User: The target is acetylornithine aminotransferase from Gammaproteobacteria.

Target sequence: MVDHVSAADVLDGVKEREQLFRAELERINAQYPIFKEVRGKGLLIGAELVDEWKGRARDVLVAAGDEGLMVLVAGANVVRFTPSLVITPQDIKEGFARLEAAVAKLYNA

Starting antibody Fv, numbered sequentially along each chain: VH: QVQLQQSGPRLVRPSQTLSLTCAISGDSVSNPYYWWSWIRQSPSRGLEWLGRTLVYYYTFDDYAVSVKSRITVNPDTSRNQFTLQLNSVTPEDTALYYCARIKLTSLRSGHVFDYWGQGTLVTVSS VL: QSALTQPASVSGSPGQSITISCTGTSSDIGRLNAVSWYQQHPDKAPKVLLYEVSKRGSGVSSRFSGSKSGNTASLTISGLQAEDQADYHCSSYVPKIGFVFGGGTKLTVL

Predicted complex (target, then binder):
Amino acid sequence: MVDHVSAADVLDGVKEREQLFRAELERINAQYPIFKEVRGKGLLIGAELVDEWKGRARDVLVAAGDEGLMVLVAGANVVRFTPSLVITPQDIKEGFARLEAAVAKLYNA
Amino acid sequence: QVQLQQSGPRLVRPSQTLSLTCAISGDSVSNPYYWWSWIRQSPSRGLEWLGRTLVYYYTFDDYAVSVKSRITVNPDTSRNQFTLQLNSVTPEDTALYYCARIKLTSLRSGHVFDYWGQGTLVTVSS
Amino acid sequence: QSALTQPASVSGSPGQSITISCTGTSSDIGRLNAVSWYQQHPDKAPKVLLYEVSKRGSGVSSRFSGSKSGNTASLTISGLQAEDQADYHCSSYVPKIGFVFGGGTKLTVL
């Protein structure tokens, strides 16, 4: 059964998921404080690395890939996320568990 | 205006569970911009952060290492409150307990306790 | 182990300025800008004065200011008033540890 979806419903869903991305980044940062800021709007989200990790966005991309998570980079210092408009909270939770595993390996190396 | 109102027993016996409740007015426990926290104060240790919770679609928890094995902070969205459960208490857990809201102003540096409950003095003794 | 180090007490006269220090390490103060200050009157809950080293909480007088140099954060109270007599606590949010607090400073206004 296909639910009817309006433009307002899509925008509300995007705002809700943006906040969940922010909460997950904060959770990871509490243990592995590599991020200093979140930028972008909606689900076009970038996580800027702290100055101590400058230039290491590609390291995060590679480590995330080893954990089965596709992320992008925006220059040397920003990890970029471009999830689908229909990503679920459970998908977000699972993706950030993989990101945490990747970050943990880099942080502890 | 945000207000935090505490309730719970003031006397707990050793080895039992300390349970306190913090009721929120003027805000929602599920507001994703705020964490909801417990802090305690004693003459010997001063102020001590115990743990915090954030609820948005699912629950995030963050607990101080010193109590991590014994603490649970539970949000209750239907009653707009959150609770502290501290298991296996000893007289060293005697303290004035506060709930507080944590405001987030930045990921790295902006974590501040901007609203506090009135405090509950809990004594742990036989 | 150790919370942040504050003097146990300070005193000043009405109209004077006083400074309360909060000393830690590079890992909890020096490399971070996460220091907050709280005022606590007798039998009352703490109230935020400053956060992120120098930003004032809502409704907080400009008589309260904050700074950091090296591993020491400072709270300065100018134009001391009788109602400033209270305990003052510093804190920092420290990665992997969480929130750490100083031992508190009792300010007496003479």

Advisor: All structures and binding changes here are computed predictions, not measurements.

User: What happens with heavy Y58I and heavy L104F together?

Advisor: Predicted binding is much weaker, so the starting design remains the incumbent. Heavy Y58, in CDR-H2, lies against target L20, E24, P89 and K93 and hydrogen-bonds to E24, while heavy L104, in CDR-H3, rests on target E26. Isoleucine lacks tyrosine's reach and hydroxyl, and phenylalanine needs more room than leucine. Either could matter, but the variant has no reliable modelled pose to show its contacts.

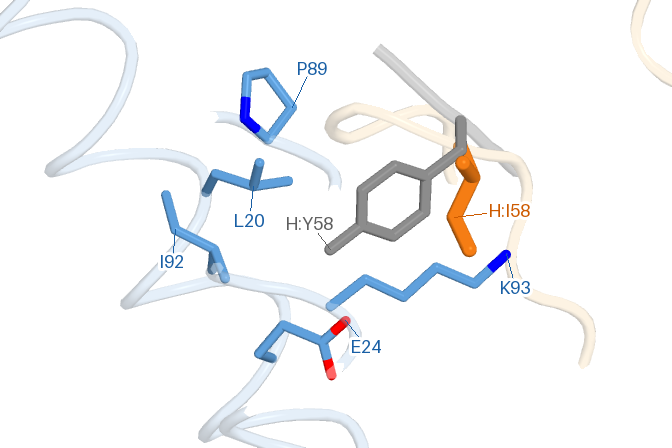
Heavy Y58I is overlaid on the earlier pose near target L20, E24, P89, I92 and K93, with the old side chain gray, the new one orange and target residues blue. Each close-up shows one of several predicted models, with close polar atoms joined by dashes; the text goes by what most predictions agree on, which may be fewer bonds.

User: What about heavy S109P?

Advisor: It is expected to reduce affinity sharply and is not kept. Heavy S109, in CDR-H3, has no consistent contact with the target, and the proline variant cannot be placed with confidence. Proline restricts the backbone and might alter the loop in this setting, but the contacts do not explain the loss.

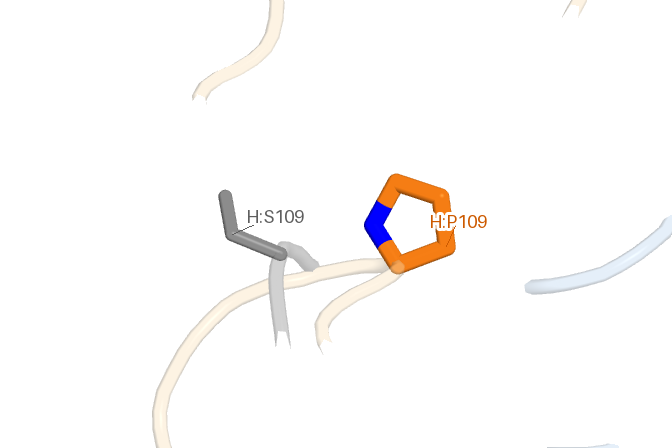
Heavy S109P is overlaid on the earlier pose, with no target residue near enough to draw.

User: How does light P95W fare?

Advisor: This mutation is computed to be strongly unfavorable, and the incumbent stays. Light P95, in CDR-L3, sits against P33 in a target loop. No dependable pose emerges with tryptophan. Its large ring may not fit there, or the antibody loop may need proline's rigidity.

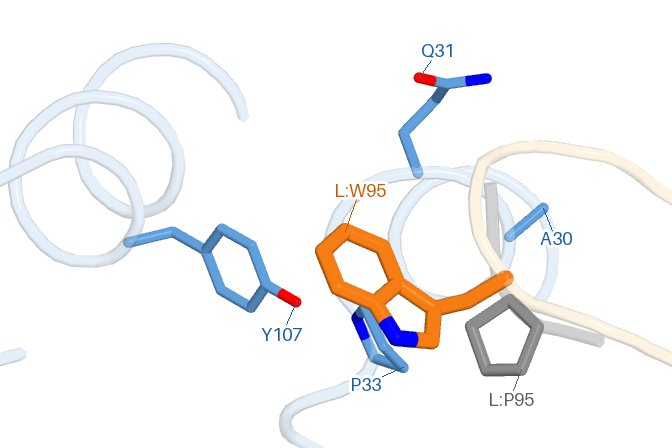
Light P95W is overlaid on the earlier pose beside target A30, Q31, P33 and Y107.

User: And heavy H111Y with light Y93F?

Advisor: The pair is predicted to strengthen binding, making this variant the incumbent. Heavy H111, in CDR-H3, only grazes target E26, whereas the longer tyrosine lies against it and donates a hydrogen bond. In CDR-L3, light Y93 just reaches target A30, while phenylalanine settles onto that small nonpolar side chain. Light K96 also gains contact with target Y32. Both substitutions look chemically suitable, but their contributions cannot be separated.

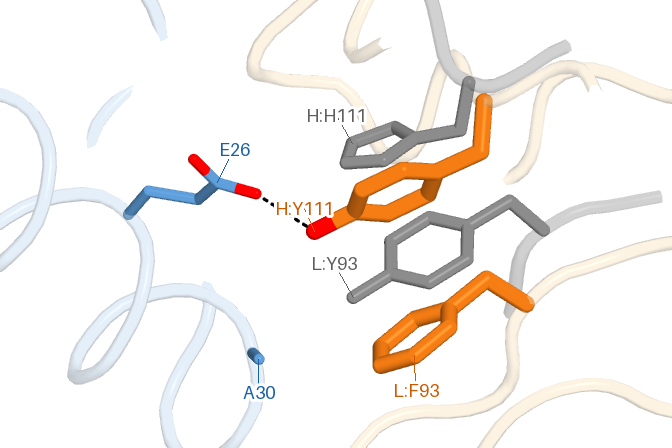
Heavy H111Y and light Y93F are shown with target E26 and A30.

User: What do light R31S and light K96D do on that background?

Advisor: They are expected to hurt badly, and neither is carried forward. Light R31, in CDR-L1, has no persistent target contact. Light K96 touches target Q31 and Y32 and shares a backbone-to-backbone hydrogen bond with target A30. Aspartate may be poorly suited to this end of a target helix, where backbone carbonyls disfavor negative charge. That is tentative, since the variant's pose is uncertain and two residues change.

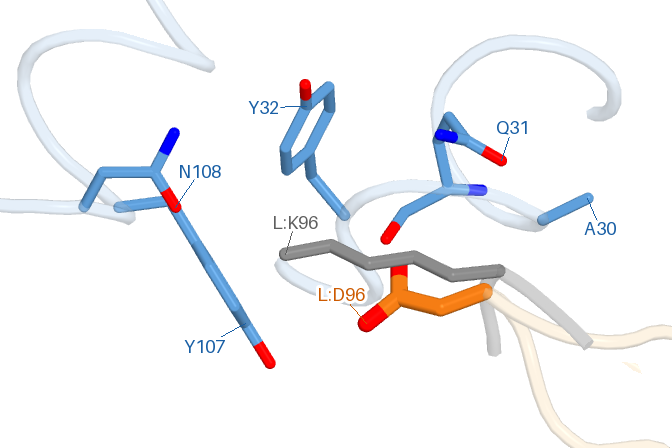
Light K96D is overlaid on the earlier pose near target A30, Q31, Y32, Y107 and N108.

User: What is the effect of heavy L107F?

Advisor: It is expected to enhance affinity and joins the incumbent. Heavy L107, in CDR-H3, contacts target E26, K36, E37 and V38, with a backbone hydrogen bond to target N29. Phenylalanine keeps that bond and most of the packing, trading target E37 for L25. The larger ring probably fills the space between the target's helix and strand better, reaching both hydrophobic L25 and V38.

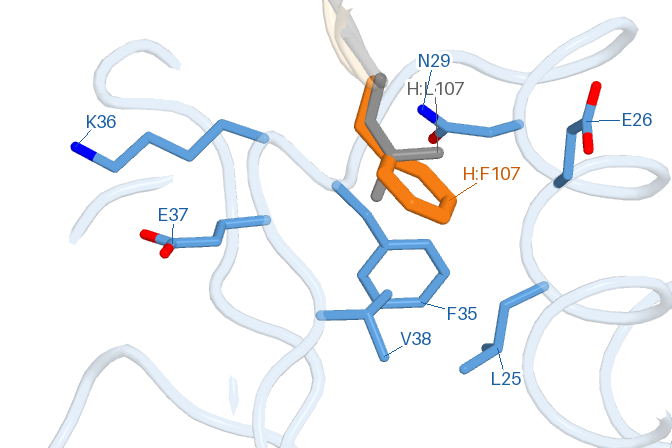
Heavy L107F is shown among target L25, E26, N29, F35, K36, E37 and V38.

User: And heavy L54R?

Advisor: Predicted binding is stronger, so this mutation is retained too. Heavy L54, in CDR-H2, only brushes target A23. Arginine rests against A23 and forms a salt bridge with target E26. Its long aliphatic stem and positive tip plausibly suit a helix face that offers a methyl group beside a carboxylate.

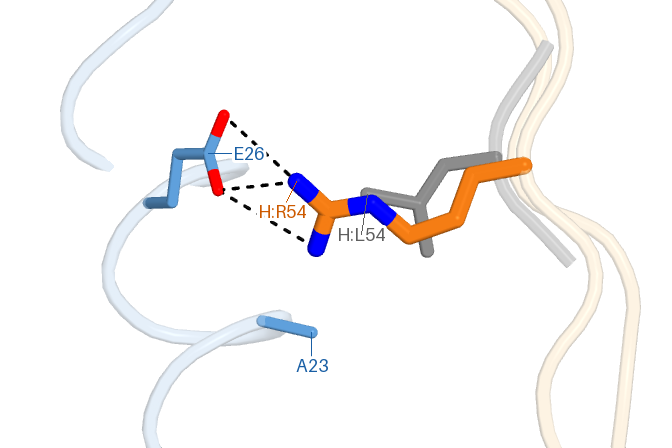
Heavy L54R is shown with target A23 and E26.

User: How do heavy Y33W and heavy Y56L compare with that incumbent?

Advisor: Predicted binding is essentially unchanged, and the incumbent keeps both tyrosines. Heavy Y33, in CDR-H1, hydrogen-bonds to target Q19, which tryptophan only skims. In CDR-H2, leucine preserves the packing of heavy Y56 against target Q19 and L20 but loses target E16, including a hydrogen bond to its backbone. Those bonds may be dispensable here, or the mutations may offset each other.

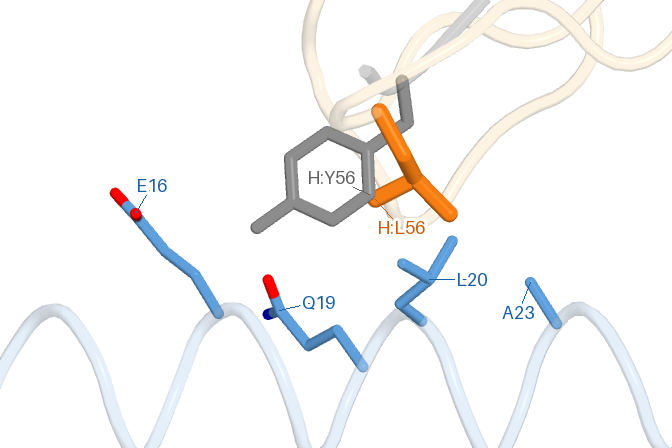
Heavy Y56L is shown with target E16, Q19, L20 and A23.

User: What about heavy L104S with light F93Y?

Advisor: The combination is computed to be unfavorable and is dropped. Serine replaces the packing of heavy L104 against target E26 with a hydrogen bond. Light Y93 stays on target A30 and adds a hydrogen bond to target Q31. Other contacts form nearby, but the hydrogen bonds from heavy W35 to target E26 and from light K96 to target A30 disappear, as does a salt bridge between heavy R108 and target E52. The new polar contacts apparently fail to repay what is lost.

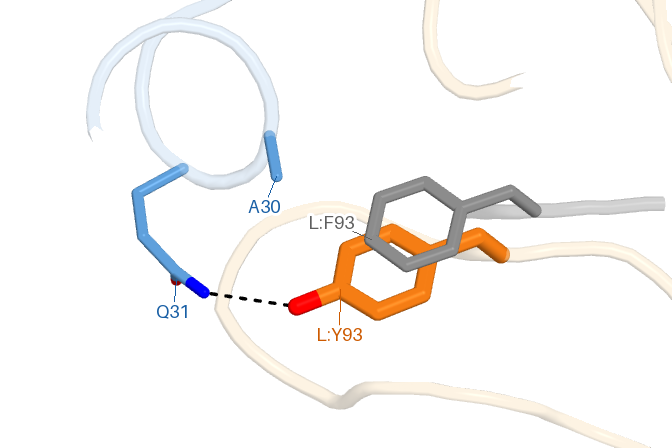
Light F93Y is shown beside target A30 and Q31.

User: What comes of heavy Y57N plus heavy F60W?

Advisor: These CDR-H2 mutations are predicted to weaken binding greatly, leaving the incumbent in place. Asparagine keeps heavy Y57's hydrogen bond to target E16 and its contacts with L20 and P89, but loses the packing against E16 and a hydrogen bond to target R17. Tryptophan meets the same target residues as heavy F60: L20, A23, E24 and R27. Between them, heavy Y58 stops packing against target E24. The aromatic cluster may depend on a close fit, though neither mutation can be blamed alone.

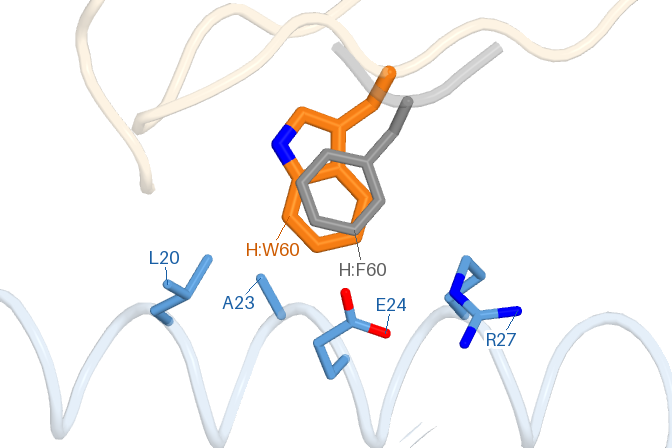
Heavy F60W is shown against target L20, A23, E24 and R27.

User: What if heavy S109P is combined with light K96P?

Advisor: Together they are expected to help, and both enter the incumbent. Heavy P109 lightly touches target N29, A30 and P33, where serine has no lasting contact. Light P96 keeps target Q31 but loses target Y32 and the backbone hydrogen bond to A30, consistent with proline having no amide hydrogen. Heavy F107 gains target F35 and E37, while heavy R108 loses its salt bridge to target E52 and approaches the like-charged target K36.

The prolines may hold the loops in a shape that outweighs those costs. Heavy S109P alone is strongly unfavorable in the starting design, so its effect may depend on the other mutations, or light K96P may compensate for it.

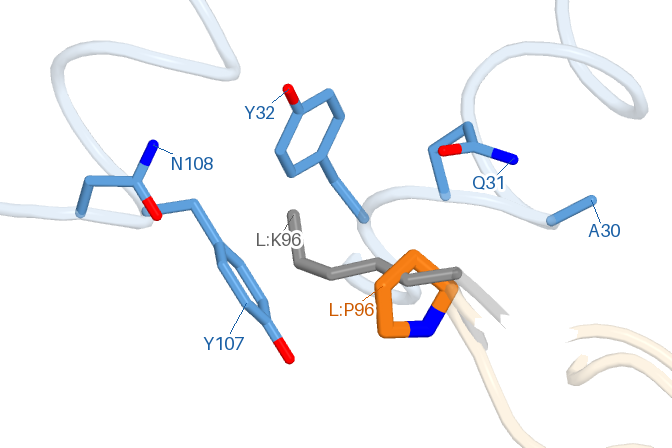
Light K96P is shown near target A30, Q31, Y32, Y107 and N108.

User: How does light F93L do?

Advisor: It is expected to reduce affinity substantially, so phenylalanine stays. Both side chains contact target A30, but with leucine, heavy W35 loses its hydrogen bond to target E26 and heavy Y57 leaves target P89. Some contacts appear, including heavy Y111 against target A30. The aromatic ring may support the surrounding interface in a way leucine cannot.

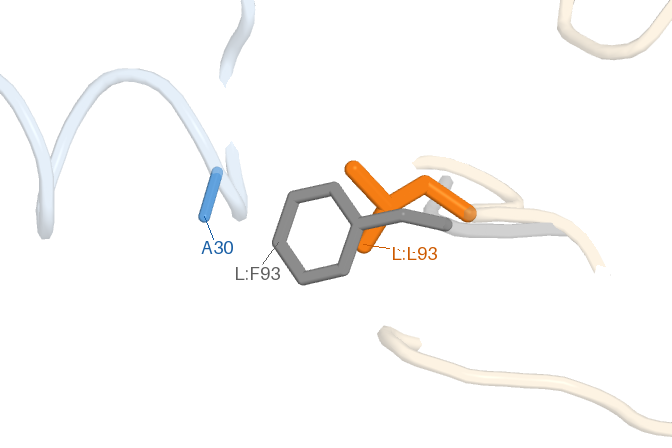
Light F93L is shown at target A30, with the old binder overlaid on the new pose.

User: And heavy Y58D?

Advisor: Predicted binding is far weaker, and the mutation is discarded. Aspartate forms a salt bridge with target K93 but gives up tyrosine's packing against target L20, E24 and P89 and its hydrogen bond to E24. Heavy F60 and heavy F107 also lose some packing. A charge pair seems a poor substitute for broad ring contact, especially near the acidic target E24.

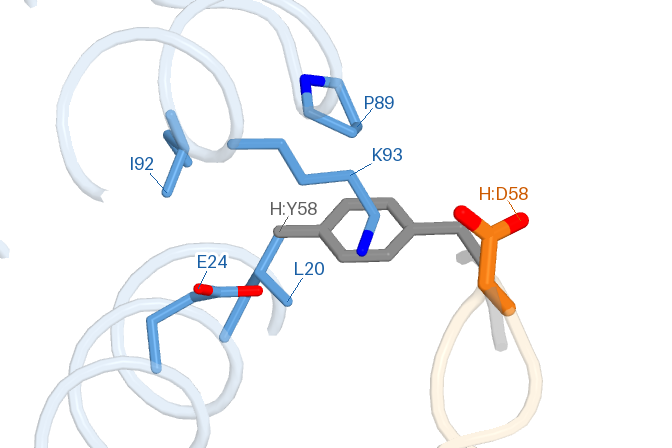
Heavy Y58D is shown with target L20, E24, P89, I92 and K93.

User: What happens with heavy L104H and heavy R108I?

Advisor: This variant is computed to be highly unfavorable, and the incumbent holds. Histidine contacts target E26 as leucine does. Isoleucine remains against target K36 while removing arginine's like charge, and heavy P109 settles onto target P33. These contacts do not explain the decline or show which mutation causes it.

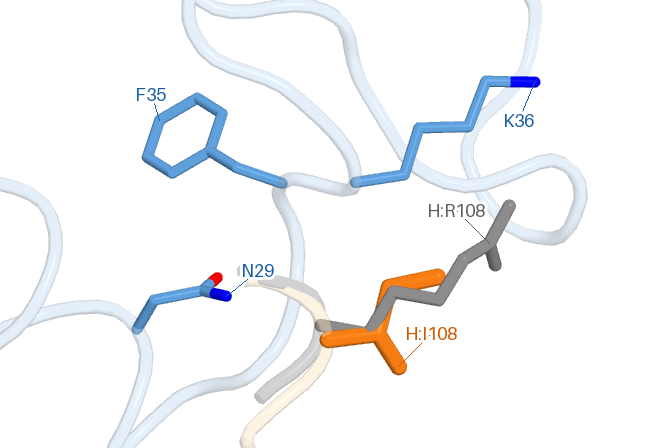
Heavy R108I is shown near target N29, F35 and K36.

User: What does heavy Y33N do?

Advisor: It is predicted to weaken binding severely and is not adopted. Tyrosine's hydrogen bond to target Q19 is lost, asparagine finds no stable contact, and the antibody shifts. Heavy W35 loses its bond to target E26, heavy R54 leaves target A23, and heavy Y56 moves from target Q19 to A23. Since tryptophan is tolerated alongside heavy Y56L without bonding to target Q19, aromatic bulk may matter more here than the hydrogen bond.

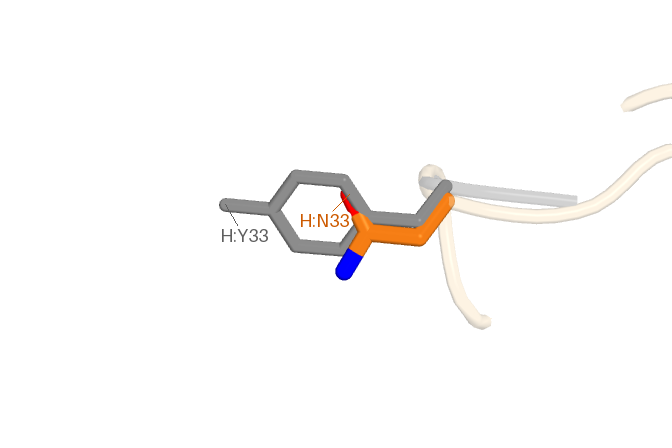
Heavy Y33N is shown with the old binder overlaid on the new pose and no target residue near enough to draw.

User: Which design ranks highest overall?

Advisor: The incumbent carrying heavy L54R, L107F, S109P and H111Y with light Y93F and K96P ranks highest. Its predicted binding is much stronger than the starting design's, and its interface is modelled with confidence.

Its sequence is: VH: QVQLQQSGPRLVRPSQTLSLTCAISGDSVSNPYYWWSWIRQSPSRGLEWLGRTRVYYYTFDDYAVSVKSRITVNPDTSRNQFTLQLNSVTPEDTALYYCARIKLTSFRPGYVFDYWGQGTLVTVSS VL: QSALTQPASVSGSPGQSITISCTGTSSDIGRLNAVSWYQQHPDKAPKVLLYEVSKRGSGVSSRFSGSKSGNTASLTISGLQAEDQADYHCSSFVPPIGFVFGGGTKLTVL

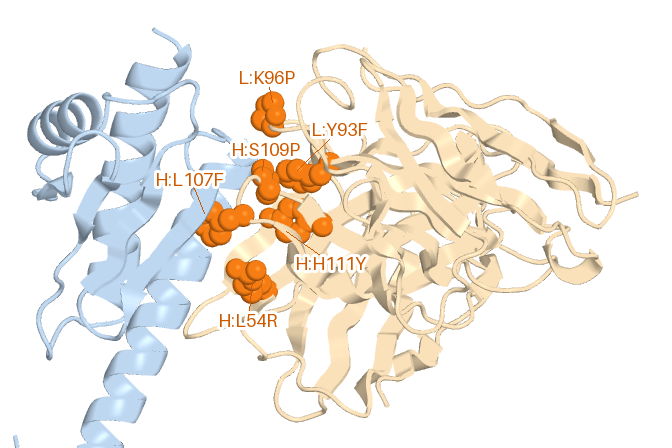
The whole final complex is shown with the target pale blue, the binder pale orange and side chains that differ from the start as orange spheres.

User: What does this target want from a binder?

Advisor: The predictions favor aromatic coverage of the target helix from E16 to R27, supplied by heavy Y33, Y57, Y58 and F60, with the clearest support for heavy Y33 and Y58. They favor surrounding target E26 with a positive charge from heavy R54, hydrogen bonds from heavy W35 and Y111, and packing from heavy L104. Aromatic rings also suit heavy 107, between target L25 and V38, and light 93, against target A30. Light P95 fits against target P33, while prolines at heavy 109 and light 96 are supported only as a pair.

The predictions disfavor small polar residues at heavy 33 or 58, leucine at light 93 and tryptophan at light 95. Overall, they favor adding a salt bridge or hydrogen bond where the existing packing is preserved.